A binder at this site has to cover an exposed, largely hydrophobic helix face while also accommodating the positively charged arginines beside it. The target is a STAS/SEC14 domain-containing protein from Tamlana, possibly just one domain of it, and the binder is a nanobody. All structures and outcomes here are model predictions, so experiments might show something different.

Target: MKFEDSSIYKELNPEKLVLPFGEFYLTDKFIVAEIYDGEHVDWSKIELLLTKIESFYKKNTKLAYISHRINDYSVNPQIWSHWENTFDFIVASAIVIYKSTTLMNASIEKVFANKSLKRCRSLEEGINWVNNLKEFA

Starting nanobody: QVQLQESGGGLVQAGGSLRLSCAASGSTSSIFVYGWYRQAPGKQRELVAVIDDELTDPADSVKGRFTISRDNAKNTVYLQMDSLRPEDTAVYYCNALTLRPGIVQYWGQGTQVTVSS

Predicted starting complex, target first:
């Protein structure tokens, strides 16, 4: 189920950012990211995304990132460490997983993350985890 | 180095059950994810189920019928296969990925599962 079709979407009424490789939903505390099917997520795409997200918010705002993996795409797993060295405003991330291949890939990606990275089975689980992050305290 | 040894395969009637085991030995503390794969004659090896430190996930083709689990004290991963079908006939392989100094992949030698109609 796309985030836009969820009851949580209507409740949050987020800003929507559309890029050539995906759709991104901006809330007060977190971003929901839905990359399009067949994409390859490389550094240039992530740099563009995070630069746009950072400019949207006030300086020193802290956010969580929720990767909602409803589509099949590939990710360079080293992006997680590279992003953490370049951008400070994302304090933790969740990956919402619906497939075994996505879980295998997300497990590899976690190896490269130094900040909190949780694998979840639903948007609700991911959002609940994000809303209770110690990093926001 | 990691060594993986599968066991528990055999011949079973359709609708039956089997439990596969994968015993890991060697430098097992560096393993961060296990997978079960299968390869039927004339087909490519396909992922069947994954387990890491937080989640498990069966592949869509076996969802609701196969369950992956592990016993960390024994360094053993299991594949519980229920409601078996003739199309589940394959060699089943255990796979493990290790950390450091990069990601290294290890495979068992496989165990045959044959489901008769």
């Amino acid at each position: 189920m796309k985030f836009e079709d969820s009851s949580i979407y209507k409740e949050l009424n987020p800003e929507k950012l559309v890029l050539p490789f995906g759709e991104f939903y901006l809330t007060d505390k977190f971003i929901v990211a839905e990359i399009y099917d067949g994409e390859h997520v490389d550094w240039s795409k992530i740099e563009l995304l995070l630069t746009k997200i950072e400019s949207f918010y006030k300086k020193n705002t802290k956010l969580a990132y929720i990767s909602h993996r409803i589509n099949d795409y590939s990710v360079n797993p080293q992006i997680w460490s590279h992003w953490e060295n370049t951008f400070d405003f994302i304090v933790a991330s969740a990956i919402v997983i619906y497939k075994s291949t996505t879980l295998m890939n997300a497990s590899i990606e976690k190896v490269f993350a130094n900040k909190s990275l949780k694998r979840c089975r639903s948007l609700e689980e991911g959002i609940n985890w994000v809303n209770n992050l110690k990093e926001f305290a | 180095q990691v060594q993986l040894q599968e066991s528990g395969g055999g011949l079973v009637q359709a609708g039956g059950s089997l439990r596969l085991s994968c015993a890991a030995s060697g430098s097992t503390s560096s393993i961060f994810v296990y997978g079960w794969y299968r390869q039927a004659p004339g087909k490519q090896r396909e992922l069947v189920a994954v387990i890491d430190d937080e989640l498990t996930d069966p592949a869509d083709s076996v969802k609701g019928r196969f369950t992956i689990s592990r016993d960390n004290a024994k360094n053993t991963v299991y594949l519980q296969m229920d409601s078996l079908r003739p199309e589940d006939t394959a060699v089943y392989y255990c796979n493990a990925l290790t950390l450091r100094p990069g990601i290294v992949q290890y495979w068992g030698q496989g165990t045959q599962v044959t489901v008769s109609s």

Residues are numbered sequentially along each chain, without an antibody numbering scheme. The target's helical surface runs from S100 to F112, with R119 on a neighboring strand and R121 in a loop. The nanobody's CDR1 and CDR3 lie against the helix, while its acidic CDR2 spans the helix and the arginines. Each variant is made from, and compared with, the best design so far, called the parent.

## Variant 1: T56S and L97K

With T56S in CDR2 and L97K in CDR3, the nanobody is a better predicted binder. Serine keeps threonine's hydrogen bond to target R121, which uses the binder's backbone. Leucine at 97 touches target I108, whereas lysine reaches both I108 and M104. Its long hydrocarbon stem may cover more of the helix while leaving the charge in water, though the two edits are not separated. Binder D57 loses contact with target L103. Both edits carry forward.

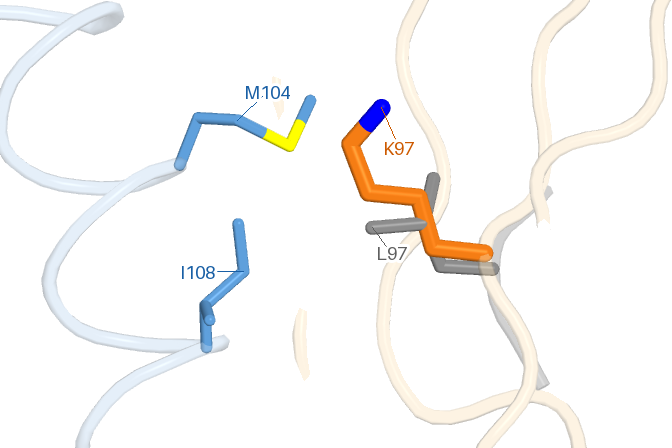
L97K beside target M104 and I108, with the old side chain in gray, the new one in orange and target residues in blue. These views use one predicted model apiece and draw its polar contacts as dashes; the text counts only contacts that most of the models share.

## Variant 2: P58L

Predicted binding is improved by P58L in CDR2. Proline and leucine both only graze target S100. Meanwhile, binder D53 loses its salt bridge to target R119, and binder E54 loses its packing and hydrogen bond there. These contacts do not explain the gain, although removing proline's backbone constraint may let the loop settle more comfortably. L58 joins the parent.

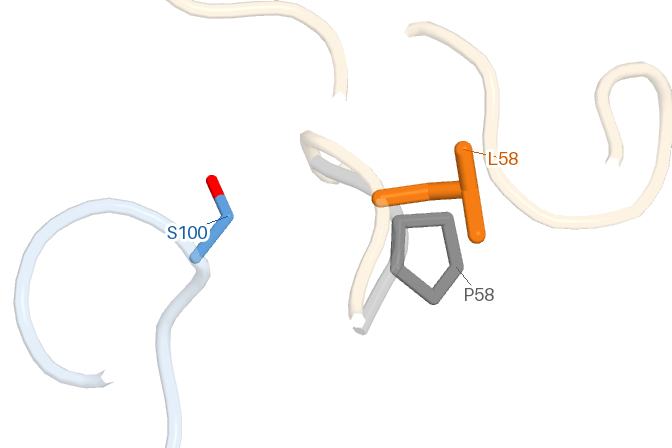
P58L beside target S100.

## Variant 3: P101G and I103V

The CDR3 edits P101G and I103V are predicted to stabilize the complex. Binder position 101 has no lasting contact with the target as either residue. The shorter valine at 103 gives up target I108 but stays against F112, which binder L99 now also reaches. A more flexible loop with a smaller side chain may fit this end of the helix better. Both edits are kept, with neither credited alone.

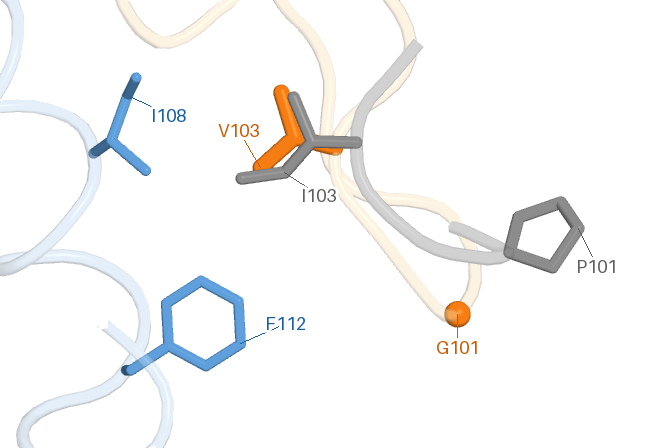
I103V and P101G, shown with target I108 and F112.

## Variant 4: F32S and V50Y

Combining F32S in CDR1 with V50Y in CDR2 gives a far poorer predicted binder. The model cannot place it reliably, so only the parent's contacts offer clues. There, binder F32 covers target S107, I108 and V111, and binder V50 nestles against S100, L103 and M104. Serine probably leaves the first patch uncovered, and tyrosine may crowd the second. The parent stays.

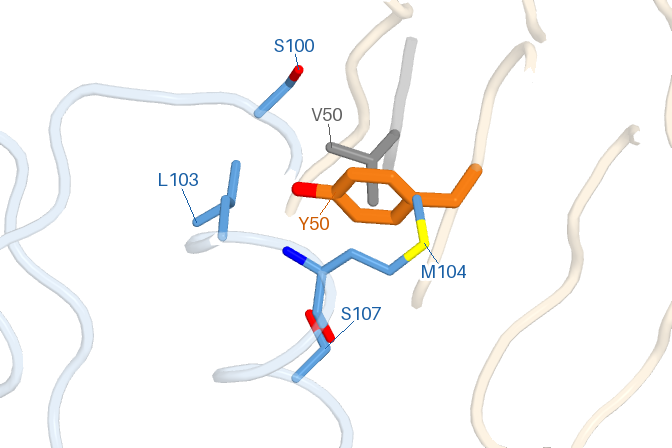
V50Y with target S100, L103, M104 and S107.

## Variant 5: V33D

V33D, a single edit in CDR1, is predicted to diminish binding sharply. The parent's valine rests against target M104 and S107, while the aspartate variant has no dependable docked structure. Burying a carboxylate beside methionine would strip away its water without supplying a countercharge, a likely reason for the loss. Valine is retained.

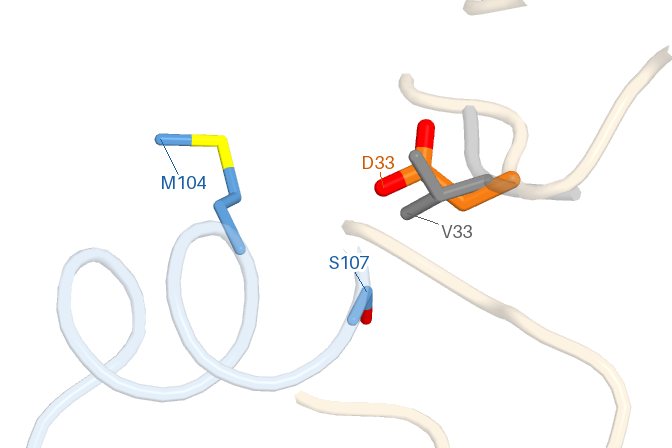
V33D beside target M104 and S107.

## Variant 6: F32I and L55Y

By the model, the nanobody is much less likely to bind with F32I and L55Y. Isoleucine at 32 keeps target S107 and V111 but misses I108, and binder V103 shifts from target F112 to I108. Tyrosine at 55 preserves leucine's contacts with target L103 and R119 and adds a hydrogen bond to the R119 backbone. That bond does not rescue the pair, which may suffer from thinner helix coverage or from tyrosine's bulk. Neither edit is kept.

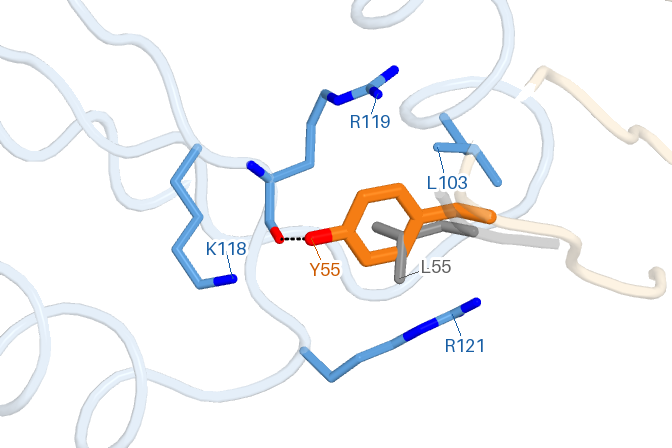
L55Y with target L103, K118, R119 and R121.

## Variant 7: G35S and L58I

Predicted binding is greatly reduced by G35S in CDR1 together with L58I. Binder position 35 only brushes target M104 before and after, as position 58 does target S100. Binder L99 loses target F112, but the contacts explain little of so large a drop. Adding a side chain at 35 or a branch near the backbone at 58 might disturb the nanobody's own shape. The parent is unchanged.

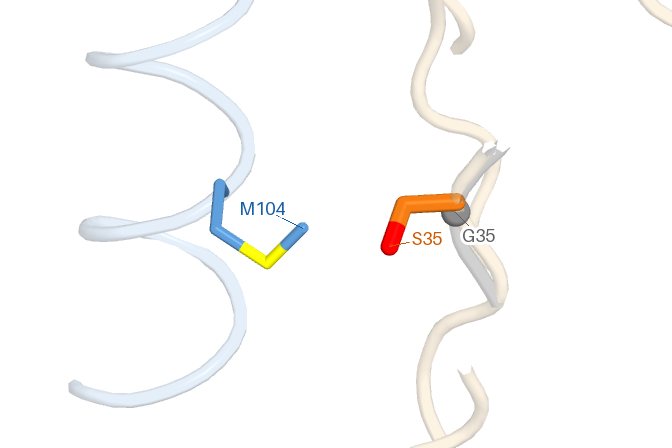
G35S near target M104.

## Variant 8: V50A and D52T

The CDR2 pair V50A and D52T is predicted to destabilize the complex severely. Alanine scarcely reaches target S100, L103 and M104, where valine fits closely. Threonine at 52 touches target L103 and R119 but gives up aspartate's hydrogen bond to S107 and salt bridge to R119. Binder L55 and D57 gain contacts with target R121 and K99, respectively, while binder L99 loses F112. A cavity at 50 or the missing polar bonds could be responsible, and both edits are dropped.

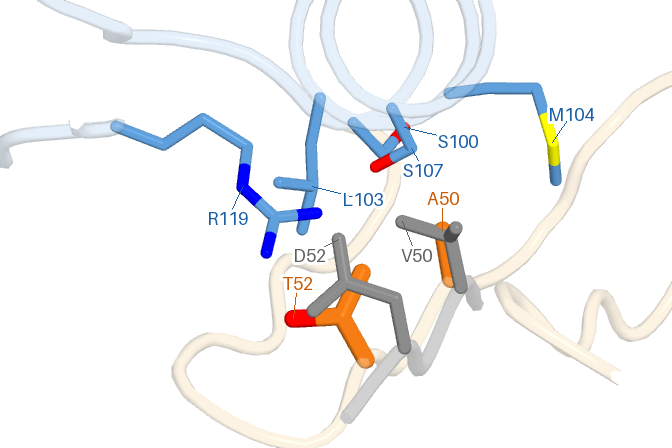
D52T and V50A with target S100, L103, M104, S107 and R119.

## Variant 9: F32S and V50F

F32S paired with V50F makes a much poorer predicted binder. As in variant 4, the model finds no trustworthy arrangement, so omitting tyrosine's hydroxyl is no remedy. Either ring may be too large for valine's place beside target L103 and M104. However, both variants also remove binder F32 from the helix, which alone might account for the result. The parent stands.

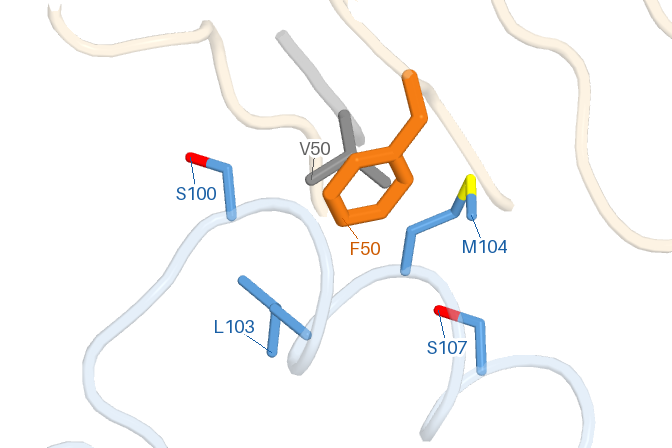
V50F with target S100, L103, M104 and S107.

## Variant 10: Y34P and S56T

Y34P in CDR1 and the reversion S56T are predicted to weaken binding drastically. In the parent, binder Y34 just skims target M104 and the S56 backbone bonds to target R121, but the variant's placement is too uncertain to read. Threonine makes that same bond in the starting design, so proline is the likelier culprit. It lacks a backbone hydrogen-bond donor and could distort the segment carrying binder F32 and V33. Neither edit goes forward.

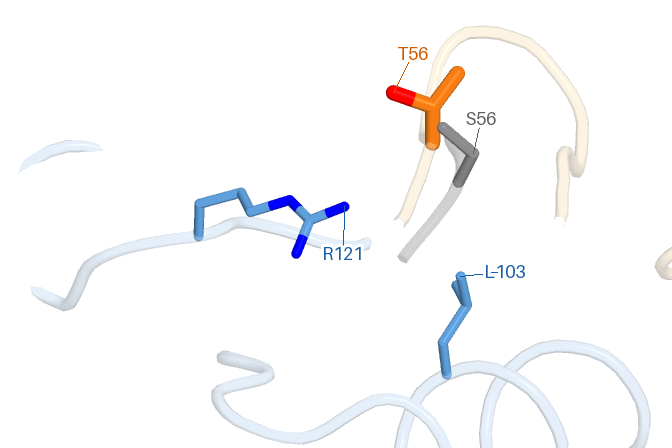
S56T near target L103 and R121.

## Variant 11: D52T and Q105D

With D52T and the CDR3 edit Q105D, the nanobody is more likely to bind, by the model. Threonine trades aspartate's bonds to target S107 and R119 for simple packing against R119. Binder position 105 has no persistent target contact either way. Framework Y37 now reaches target M104 and binder L55 reaches R121, while binder L99 leaves F112.

A neutral residue at 52 may be easier to bury at the edge of the hydrophobic patch, although Q105D could contribute too. Since D52T is compatible with a gain, V50A becomes the stronger suspect in variant 8. Both edits enter the parent.

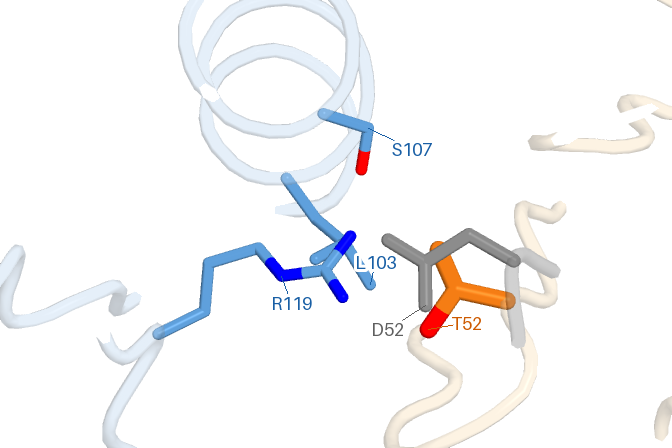
D52T with target L103, S107 and R119.

## Variant 12: L55I and L99M

Predicted binding falls steeply with L55I and L99M. Isoleucine at 55 holds target L103 and R119 but loses R121. Methionine at 99 keeps target V111 and adds F112, while binder V103 loses F112. The new contact may thus merely displace an existing one, and isoleucine's branching may suit the arginine stems less well. Both leucines stay.

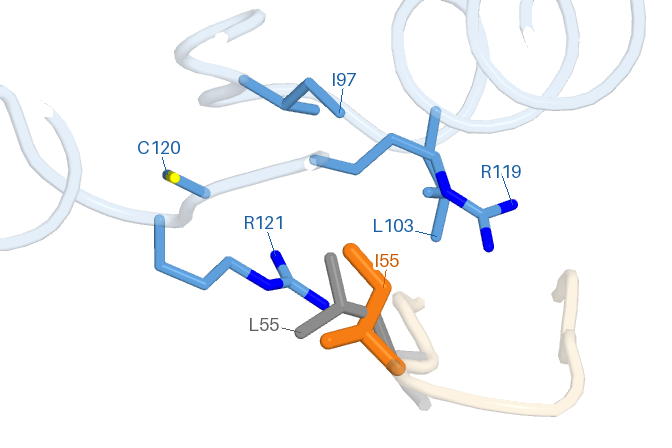
L55I with target I97, L103, R119, C120 and R121.

## Variant 13: F32D and T52D

Introducing F32D and T52D is predicted to destabilize the complex greatly, and no reliable binding geometry emerges. The parent has binder F32 against target S107, I108 and V111, and binder T52 against R119. Aspartate at 52 docks in earlier parents, so the charge at 32, facing hydrophobic side chains, is the more plausible cause of the lost fit. Both edits are discarded.

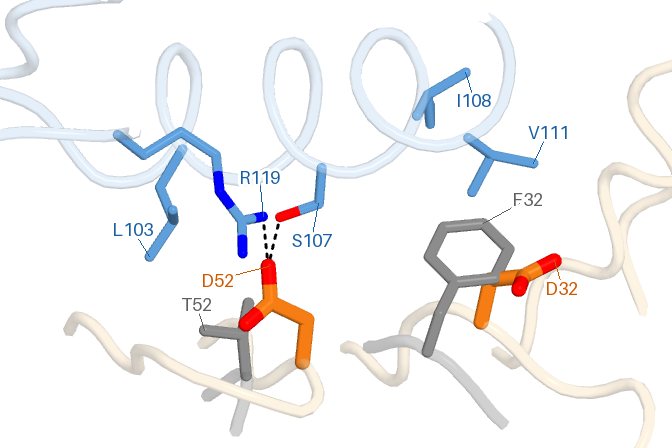
T52D and F32D with target L103, S107, I108, V111 and R119.

## Variant 14: T52D and K97L

The reversions T52D and K97L yield a far poorer predicted binder. Aspartate regains its hydrogen bond to target S107 and salt bridge to R119. Leucine at 97 keeps target I108 but lets go of M104, as does binder Y37. Covering M104 may be worth more than those polar bonds, consistent with variants 1 and 11, though neither reversion is tested alone. The parent remains.

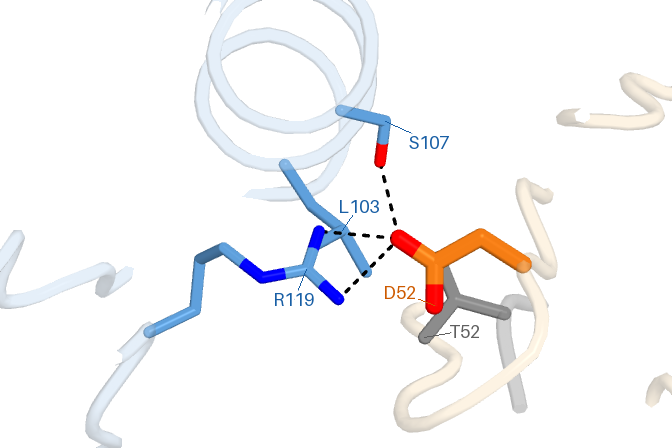
T52D with target L103, S107 and R119.

## Variant 15: Y34I and T52Y

Y34I with T52Y is predicted to diminish binding heavily, leaving the model unsure where the nanobody sits. Tyrosine may be too big for threonine's spot beside target R119. Alternatively, binder Y34, despite hardly meeting target M104, may support the nanobody's fold, which would also fit variant 10. Neither edit is adopted.

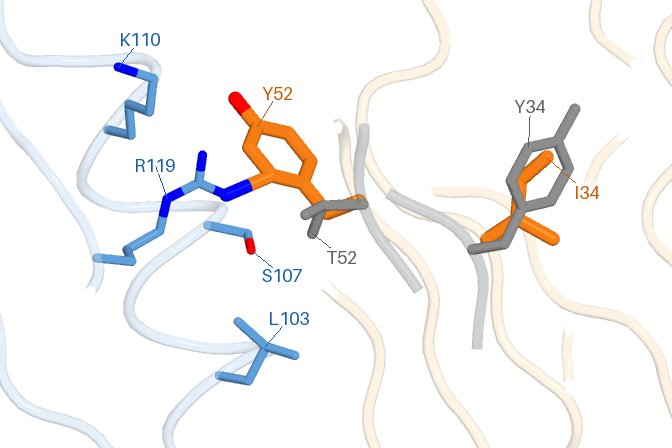
T52Y and Y34I, shown with target L103, S107, K110 and R119.

## What this target wants

The best design is variant 11, carrying D52T, T56S, P58L, L97K, P101G, I103V and Q105D. It is a far better predicted binder than the starting nanobody, with a confidently modelled interface.

Final nanobody: QVQLQESGGGLVQAGGSLRLSCAASGSTSSIFVYGWYRQAPGKQRELVAVITDELSDLADSVKGRFTISRDNAKNTVYLQMDSLRPEDTAVYYCNAKTLRGGVVDYWGQGTQVTVSS

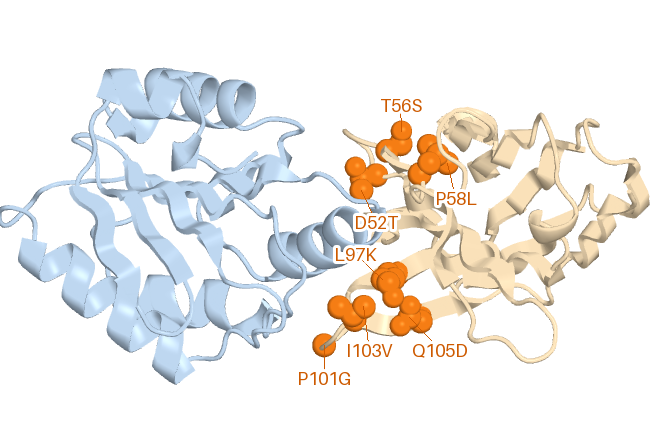
The whole final complex, with the target in pale blue, the binder in pale orange and side chains that differ from the start as orange spheres.

The predictions favor close, mostly nonpolar coverage of the helix. On the binder, that means an aromatic F32 over target I108 and V111, and compact valines at 33 and 50 against target M104. Binder Y37, L47 and the long K97 also surround M104, while binder L99 and V103 cover target V111 and F112.

Beside the arginines, the favored binder has a small neutral T52 and a leucine at 55 spanning target L103, R119 and R121. Binder D53 and E54 supply salt bridges to R119, and D57 hydrogen-bonds to the target's S100 backbone. Leucine is favored over proline at binder position 58, despite little contact.

The clearest thing to avoid is a negative charge at binder position 33. Paired edits also argue, less directly, against replacing binder F32, Y34 or L55, resizing V50, or adding bulk at 52. An extra hydrogen bond or salt bridge is no guarantee of better predicted binding here, particularly when helix coverage is lost along with it.